# Fitting a helical minibinder to the loop of a CBS domain protein

How can a stiff helix grip a surface made largely of loop? This site, on a CBS domain-containing protein from Desulfobulbaceae, mixes oily side chains with exposed backbone and charged groups. A binder has to cover the grease without depriving polar atoms of partners.

The target sequence: MKARDIMVTISDYLAPDMPLREAVLQMRNSKRHHGLAVKGMLVRDKQDNVVGILSIKDIMRAVIPPYLSVDLSVFSWDNMLEDMTRRAREKTVADVMTKEVVSVADDDPLMVCVDIMIRKGLQRLPVKDEDGEIIGMVYIRDVYNLIADILVKEEN

The starting minibinder, 87 residues long: SEERRRRLRRRLEELRRELEEGYAEYPDIMPTEFDFLLVLTENLLERLKSADPEEREMIARRLAVAERAGRELAAQARAEQEARERQ

Every structure and binding outcome described here was predicted by computation, and none was measured.

In the starting model, the binder's second helix ran across the site, placing its Phe36, Val39 and Leu40 against hydrophobic side chains, while its third helix met the target's loop around Asp71 and Phe75. Each mutant was built on the incumbent, the best design so far, and compared with it.

## The second helix and its flanks

The first mutant combined E33D, F36W and L37T, and computed binding went down. In the incumbent, Phe36 nestled among the target's Pro65, Leu68, Leu72, Trp77, Met80 and Met84, Glu33 leaned on the target's Pro66 and Leu68, and Leu37 grazed its Leu72. The mutant had no reliable pose. Tryptophan may have been too bulky, but its effect was not separated from the others.

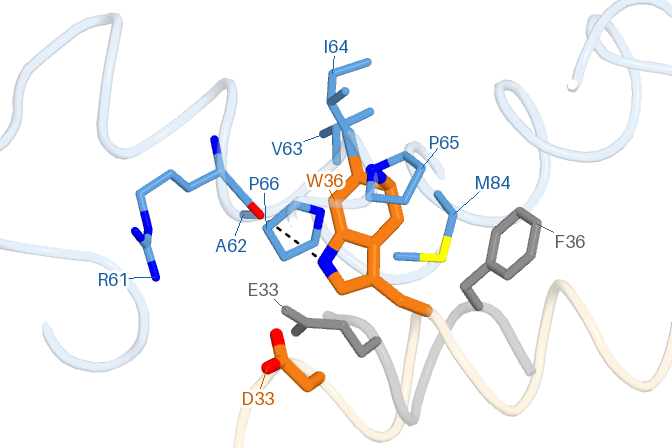
F36W and E33D near the target's Pro65, Pro66 and Met84, with old side chains gray, new ones orange and target residues blue. The close-ups each come from a single predicted structure, whose polar contacts are dashed; only those that persist from model to model count as bonds in the text.

With M30Y and E33N, computed binding went up. Asn33 kept the glutamate's contacts, reached the target's Pro65 and formed a hydrogen bond to the backbone of its Pro66. A short, neutral amide plausibly suits exposed backbone, since it can donate hydrogen bonds where a carboxylate cannot. Neither residue at loop position 30 touched the target steadily, though tyrosine may have helped indirectly. Both substitutions were carried forward.

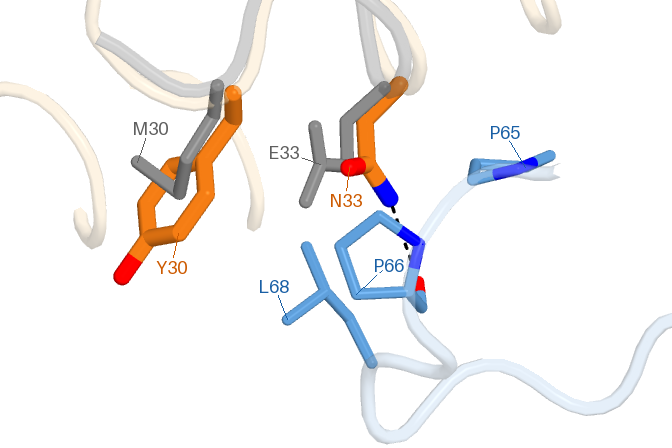
E33N and M30Y with the target's Pro65, Pro66 and Leu68.

A69R and E72Y, both in the third helix, sent computed binding down. Ala69 had rested on the target's Val70, whereas arginine only brushed its Ser69. Tyr72 lost even the glutamate's faint touch on that serine. The larger side chains apparently found nothing to hold.

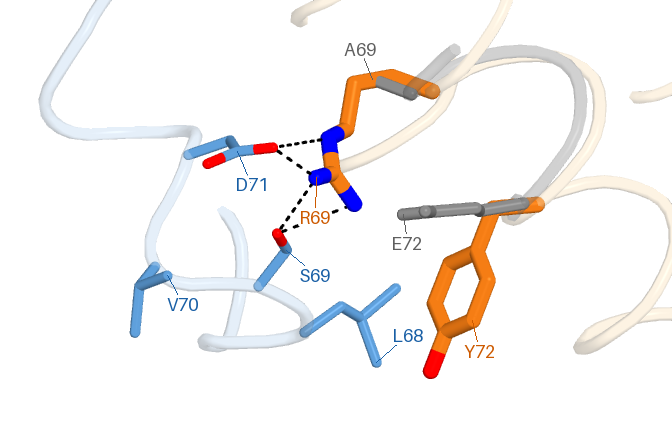
A69R and E72Y beside the target's Ser69, Val70 and Asp71.

## Binder positions 32 and 40

Pairing T32W with E42Y drove computed binding sharply down, leaving no dependable pose. At the start of the second helix, Thr32 had hydrogen-bonded to the backbone of the target's Arg61 while fitting against its Val63, Ile64 and Pro65. Glu42 had hardly reached the target's Arg87. An indole probably cannot imitate a small hydroxyl-bearing side chain in that corner.

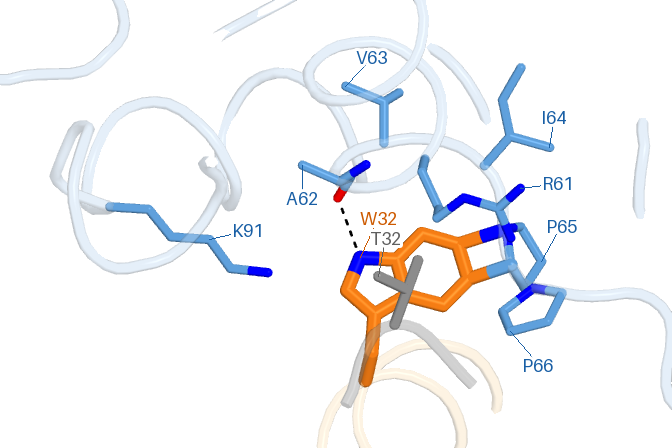
T32W near the target's Arg61, Val63, Ile64 and Pro65.

Computed binding also went far down with T32M and L40Y, and the complex could not be modelled with confidence. Methionine is flexible but lacks threonine's hydroxyl, while tyrosine put a larger, polar-tipped ring where Leu40 had met the target's Phe75. Either could have been responsible.

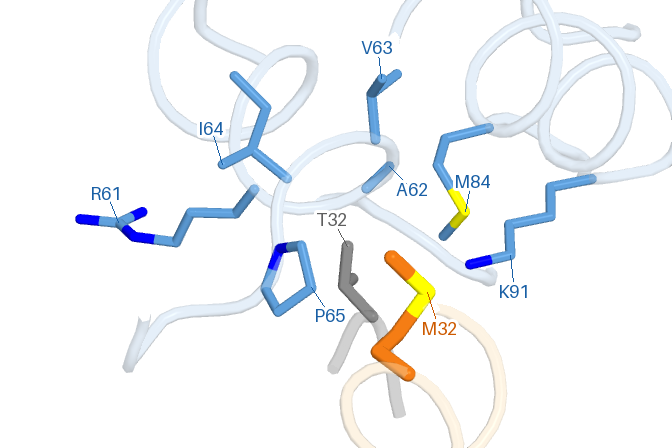
T32M with the target's Arg61, Ile64 and Pro65.

For L40R with E72Y, computed binding went down steeply, again without a trustworthy pose. Glu72 had been marginal to the interface, so suspicion falls more on Arg40, which introduced a charge where leucine had made a hydrophobic contact with the target's Phe75.

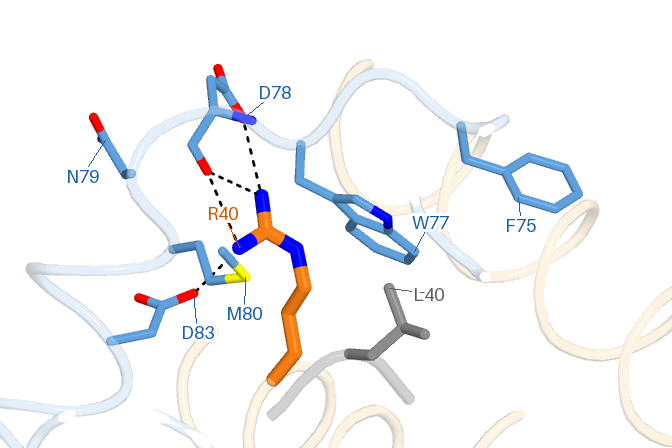
L40R near the target's Phe75, Trp77 and Met80.

## The hydrophobic patch and its rim

The next mutant carried F36L, N43R and R62E, and computed binding went up by a large margin. Leu36 retained the target's Pro65, Trp77, Met80 and Met84 but released its Leu72 and Phe75. The binder's Leu37 now settled on that Leu72, and its Leu40 on Met80, suggesting that the smaller side chain let its neighbors close in.

Where Asn43 had hydrogen-bonded to the target's Asp83, Arg43 formed a salt bridge, lay along the target's Met80 and bonded to the backbone of its Ser76 and Asp78. Arginine's length and broad charged tip suit that combination. Glu62, in the third helix, gave up the old arginine's hydrogen bond to the target's Val74 backbone but packed against Val74 and Phe75. The binder's Asp28 also gained a salt bridge to the target's Lys99. No substitution can take sole credit, and all three entered the incumbent.

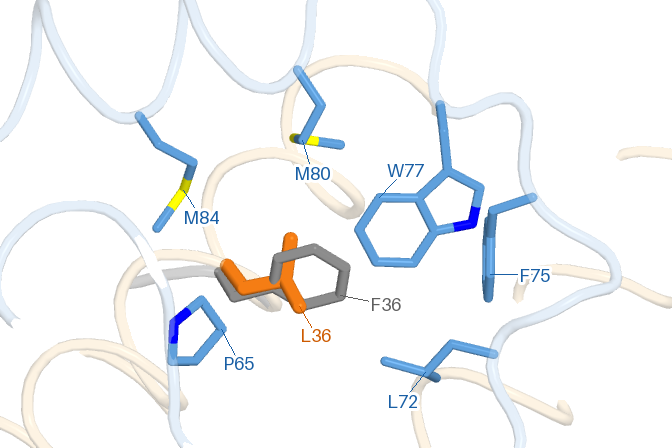
F36L among the target's Pro65, Leu72, Phe75, Trp77, Met80 and Met84.

D28W, L38V and E62Q together took computed binding far down. Trp28 lost the salt bridge to the target's Lys99 and found no lasting replacement. Val38 made firmer contact with the target's Arg87, and Gln62 added a hydrogen bond to its Val74 backbone. Those gains did not compensate, perhaps because two negative charges had been removed.

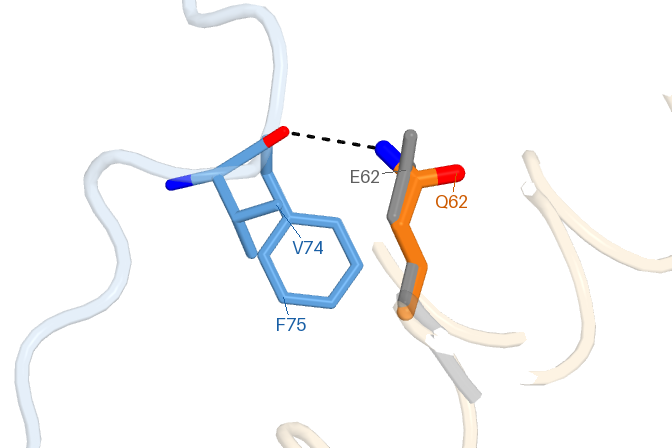
E62Q beside the target's Val74 and Phe75.

## The backbone around the target's prolines

Computed binding went down with T32V and L38I. Valine has nearly threonine's shape and kept its packing from the target's Ala62 through Pro65, but could not hydrogen-bond to the Arg61 backbone. The binder's Asn33 lost its backbone bond too, while Ile38 gained packing on the target's Arg87. The result suggests that the hydroxyl matters as well as the shape.

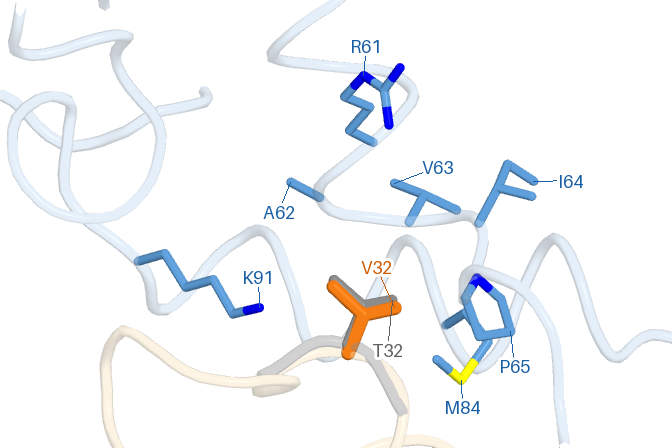
T32V against the target's Arg61, Ala62, Val63, Ile64 and Pro65.

N33F with A66L pushed computed binding a long way down. Phe33 covered the target's Pro65, Pro66 and Tyr67 but surrendered Leu68 and the backbone hydrogen bond. In the third helix, Leu66 only skimmed the target's Leu72 and Phe75, and the binder's Val65 left the target's Val74. Extra hydrophobic surface seems to have been a poor trade for a well-placed amide.

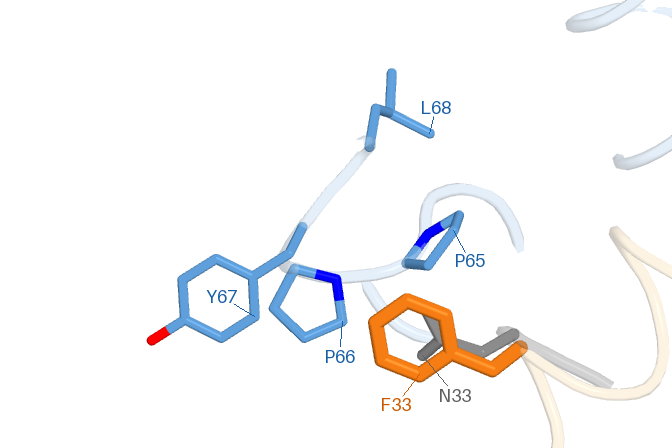
N33F with the target's Pro65, Pro66, Tyr67 and Leu68.

## Around the target's Phe75 and Met80

When L36Y was joined with L40I, computed binding went down heavily. Tyr36 kept leucine's partners and added the target's Leu72, but Ile40 held only the target's Phe75 and lost its Met80. The ring may have crowded the patch, or isoleucine's branch near the backbone may have fitted less well.

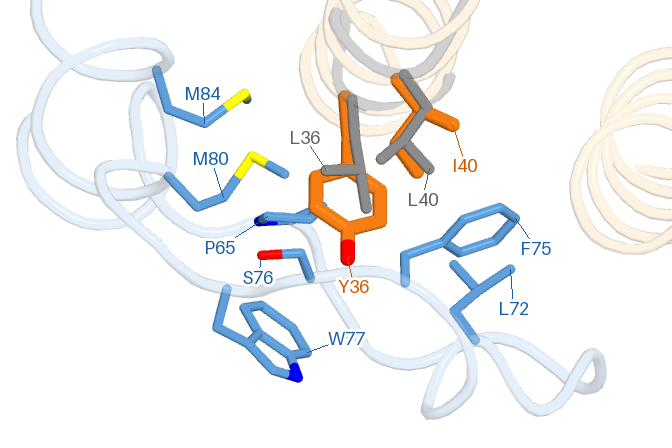
L36Y and L40I near the target's Leu72, Phe75, Trp77 and Met80.

L38F and L40S likewise brought computed binding far down. Ser40 touched the target's Trp77 but abandoned its Phe75 and Met80, and Phe38 leaned on the target's Arg87. A small polar residue presumably could not fill the space leucine had occupied.

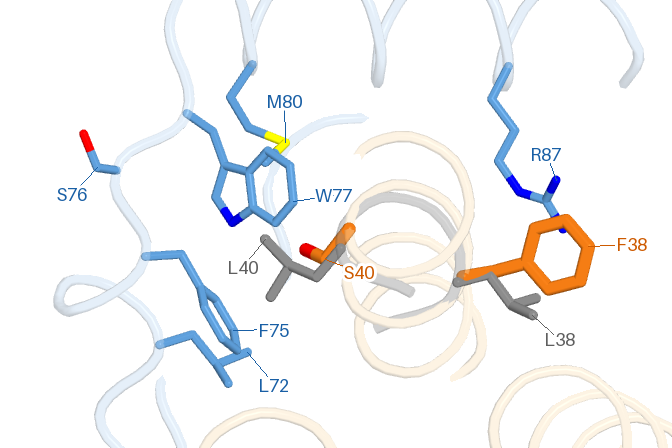
L40S and L38F with the target's Phe75, Trp77, Met80 and Arg87.

After R43K and E72Q, computed binding went down markedly. Lys43 preserved the salt bridge to the target's Asp83, the Met80 contact and the Asp78 backbone bond, but missed Ser76. Gln72 slipped off the target's Val70, and the binder's Asn33 shifted its hydrogen bond from the target's Pro66 to Tyr67. Charge alone may not replace arginine's wider hydrogen-bonding reach, although the other changes cloud that reading.

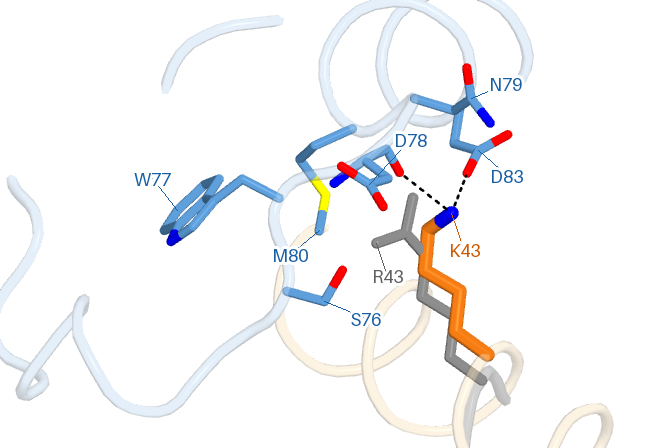
R43K beside the target's Ser76, Asp78, Met80 and Asp83.

## The edges of the interface

A mutant bearing T32W, E42F and Q76N saw computed binding go far down, with no credible pose. It removed Thr32's backbone anchor and Glu42's salt bridge to the target's Arg87, and shortened Gln76, which had rested on the target's Leu68. As before, tryptophan may have overfilled its corner, though it was never tested alone.

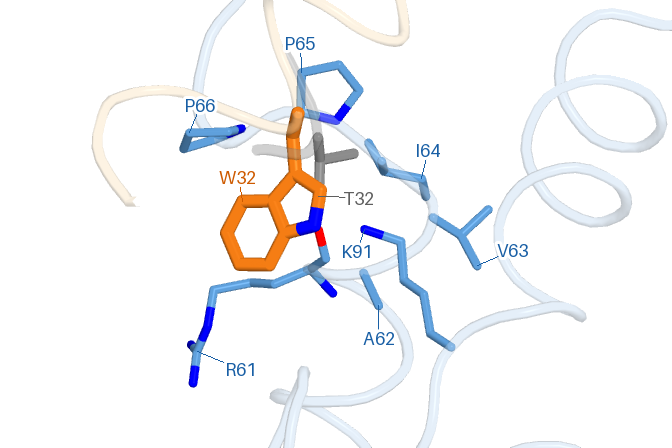
T32W near the target's Arg61, Ile64, Pro65 and Pro66.

Y30F, L40S and A69T sent computed binding sharply down. Tyr30 had lain on the target's Leu68 in the incumbent, whereas Phe30 merely brushed its Tyr67. Ser40 kept the target's Phe75 but lost its Met80, and the binder's Asp28 parted from the target's Lys99. Thr69 gained contact with the target's Leu72, but this apparently could not offset a looser second helix.

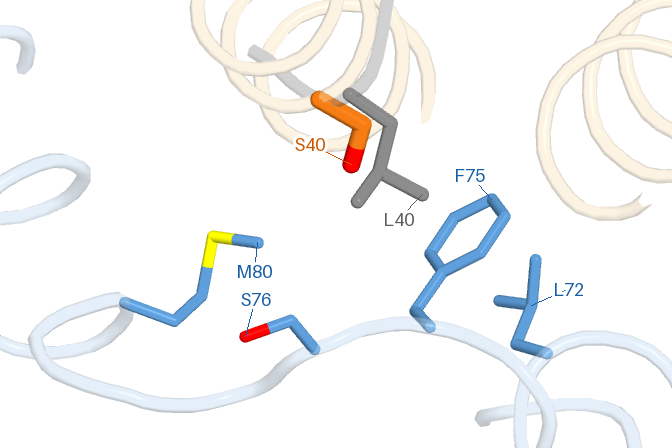
L40S with the target's Leu72, Phe75 and Met80.

Computed binding went down greatly with E42Q and E62M. Neutral Gln42 lost the salt bridge to the target's Arg87, while Met62 touched the target's Val74 and Phe75 just as glutamate had. The binder's Asn33 and Leu37 also lost packing. The broken charge pair is a plausible cause, but the contacts do not show why glutamate might be preferred at position 62.

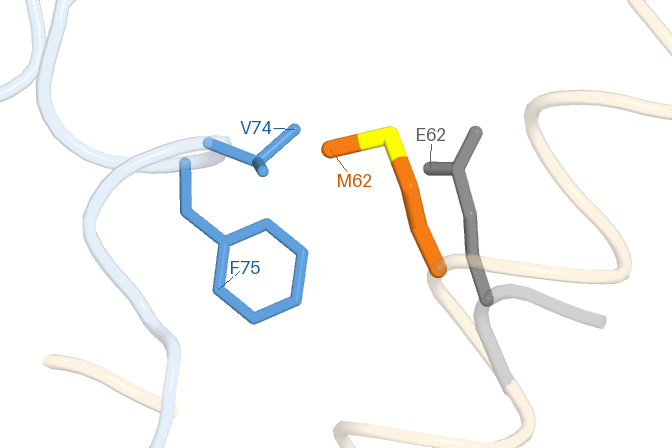
E62M against the target's Val74 and Phe75.

With D35Q and Q76Y, computed binding went far down. Asp35 had formed salt bridges with the target's Arg87 and Lys91, whereas glutamine managed only a hydrogen bond to Arg87. Tyr76 lost contact with the target's Leu68, and the binder's Asn33 again moved its bond to the target's Tyr67. That basic patch probably prefers a full negative charge.

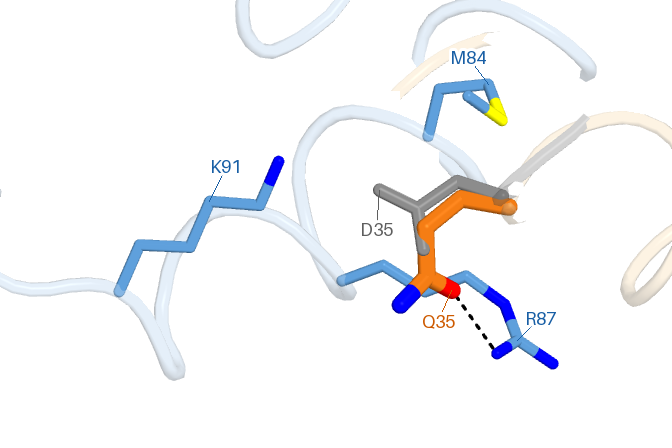
D35Q near the target's Met84, Arg87 and Lys91.

## What this target wants

The best design carried M30Y, E33N, F36L, N43R and R62E. Its predicted binding was far better than the start's, and its interface was modelled with confidence.

Its sequence: SEERRRRLRRRLEELRRELEEGYAEYPDIYPTNFDLLLVLTERLLERLKSADPEEREMIARELAVAERAGRELAAQARAEQEARERQ

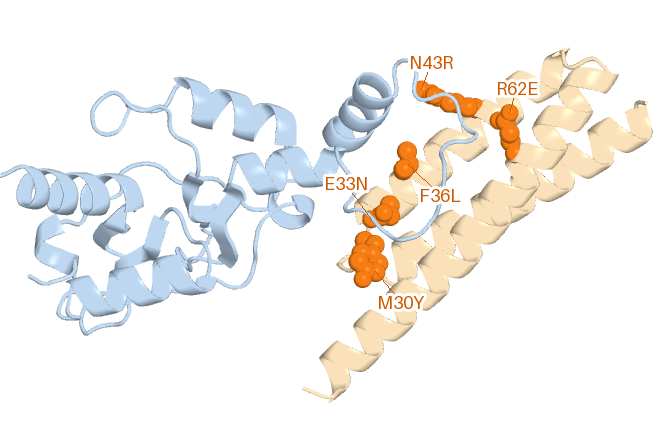
The whole final complex, with the target pale blue, the binder pale orange and side chains that differ from the start as orange spheres.

The predictions favor a second helix with a moderately sized hydrophobic center: Leu36, Leu37, Val39 and Leu40, covering the target's Pro65, Leu72, Phe75, Trp77, Met80 and Met84. At one end, they favor the binder's small polar Thr32 and Asn33, which bond to the target's backbone. At the other, they favor its Arg43, which engages both backbone and the target's Asp83.

Around the rim, the preferred binder residues are acidic, with Asp35 and Glu42 facing the target's Arg87, Asp35 also reaching Lys91, and Asp28 meeting Lys99. The binder's Glu62 and Val65 cover the target's Val74 and Phe75, while its Tyr30 and Gln76 rest on the target's Leu68.

Since substitutions always came in groups, these preferences are inferences. Still, the predictions argue against bulky residues at binder position 32, rings at 33 or 36, replacing Leu40 or Arg43, and neutralizing the acidic rim.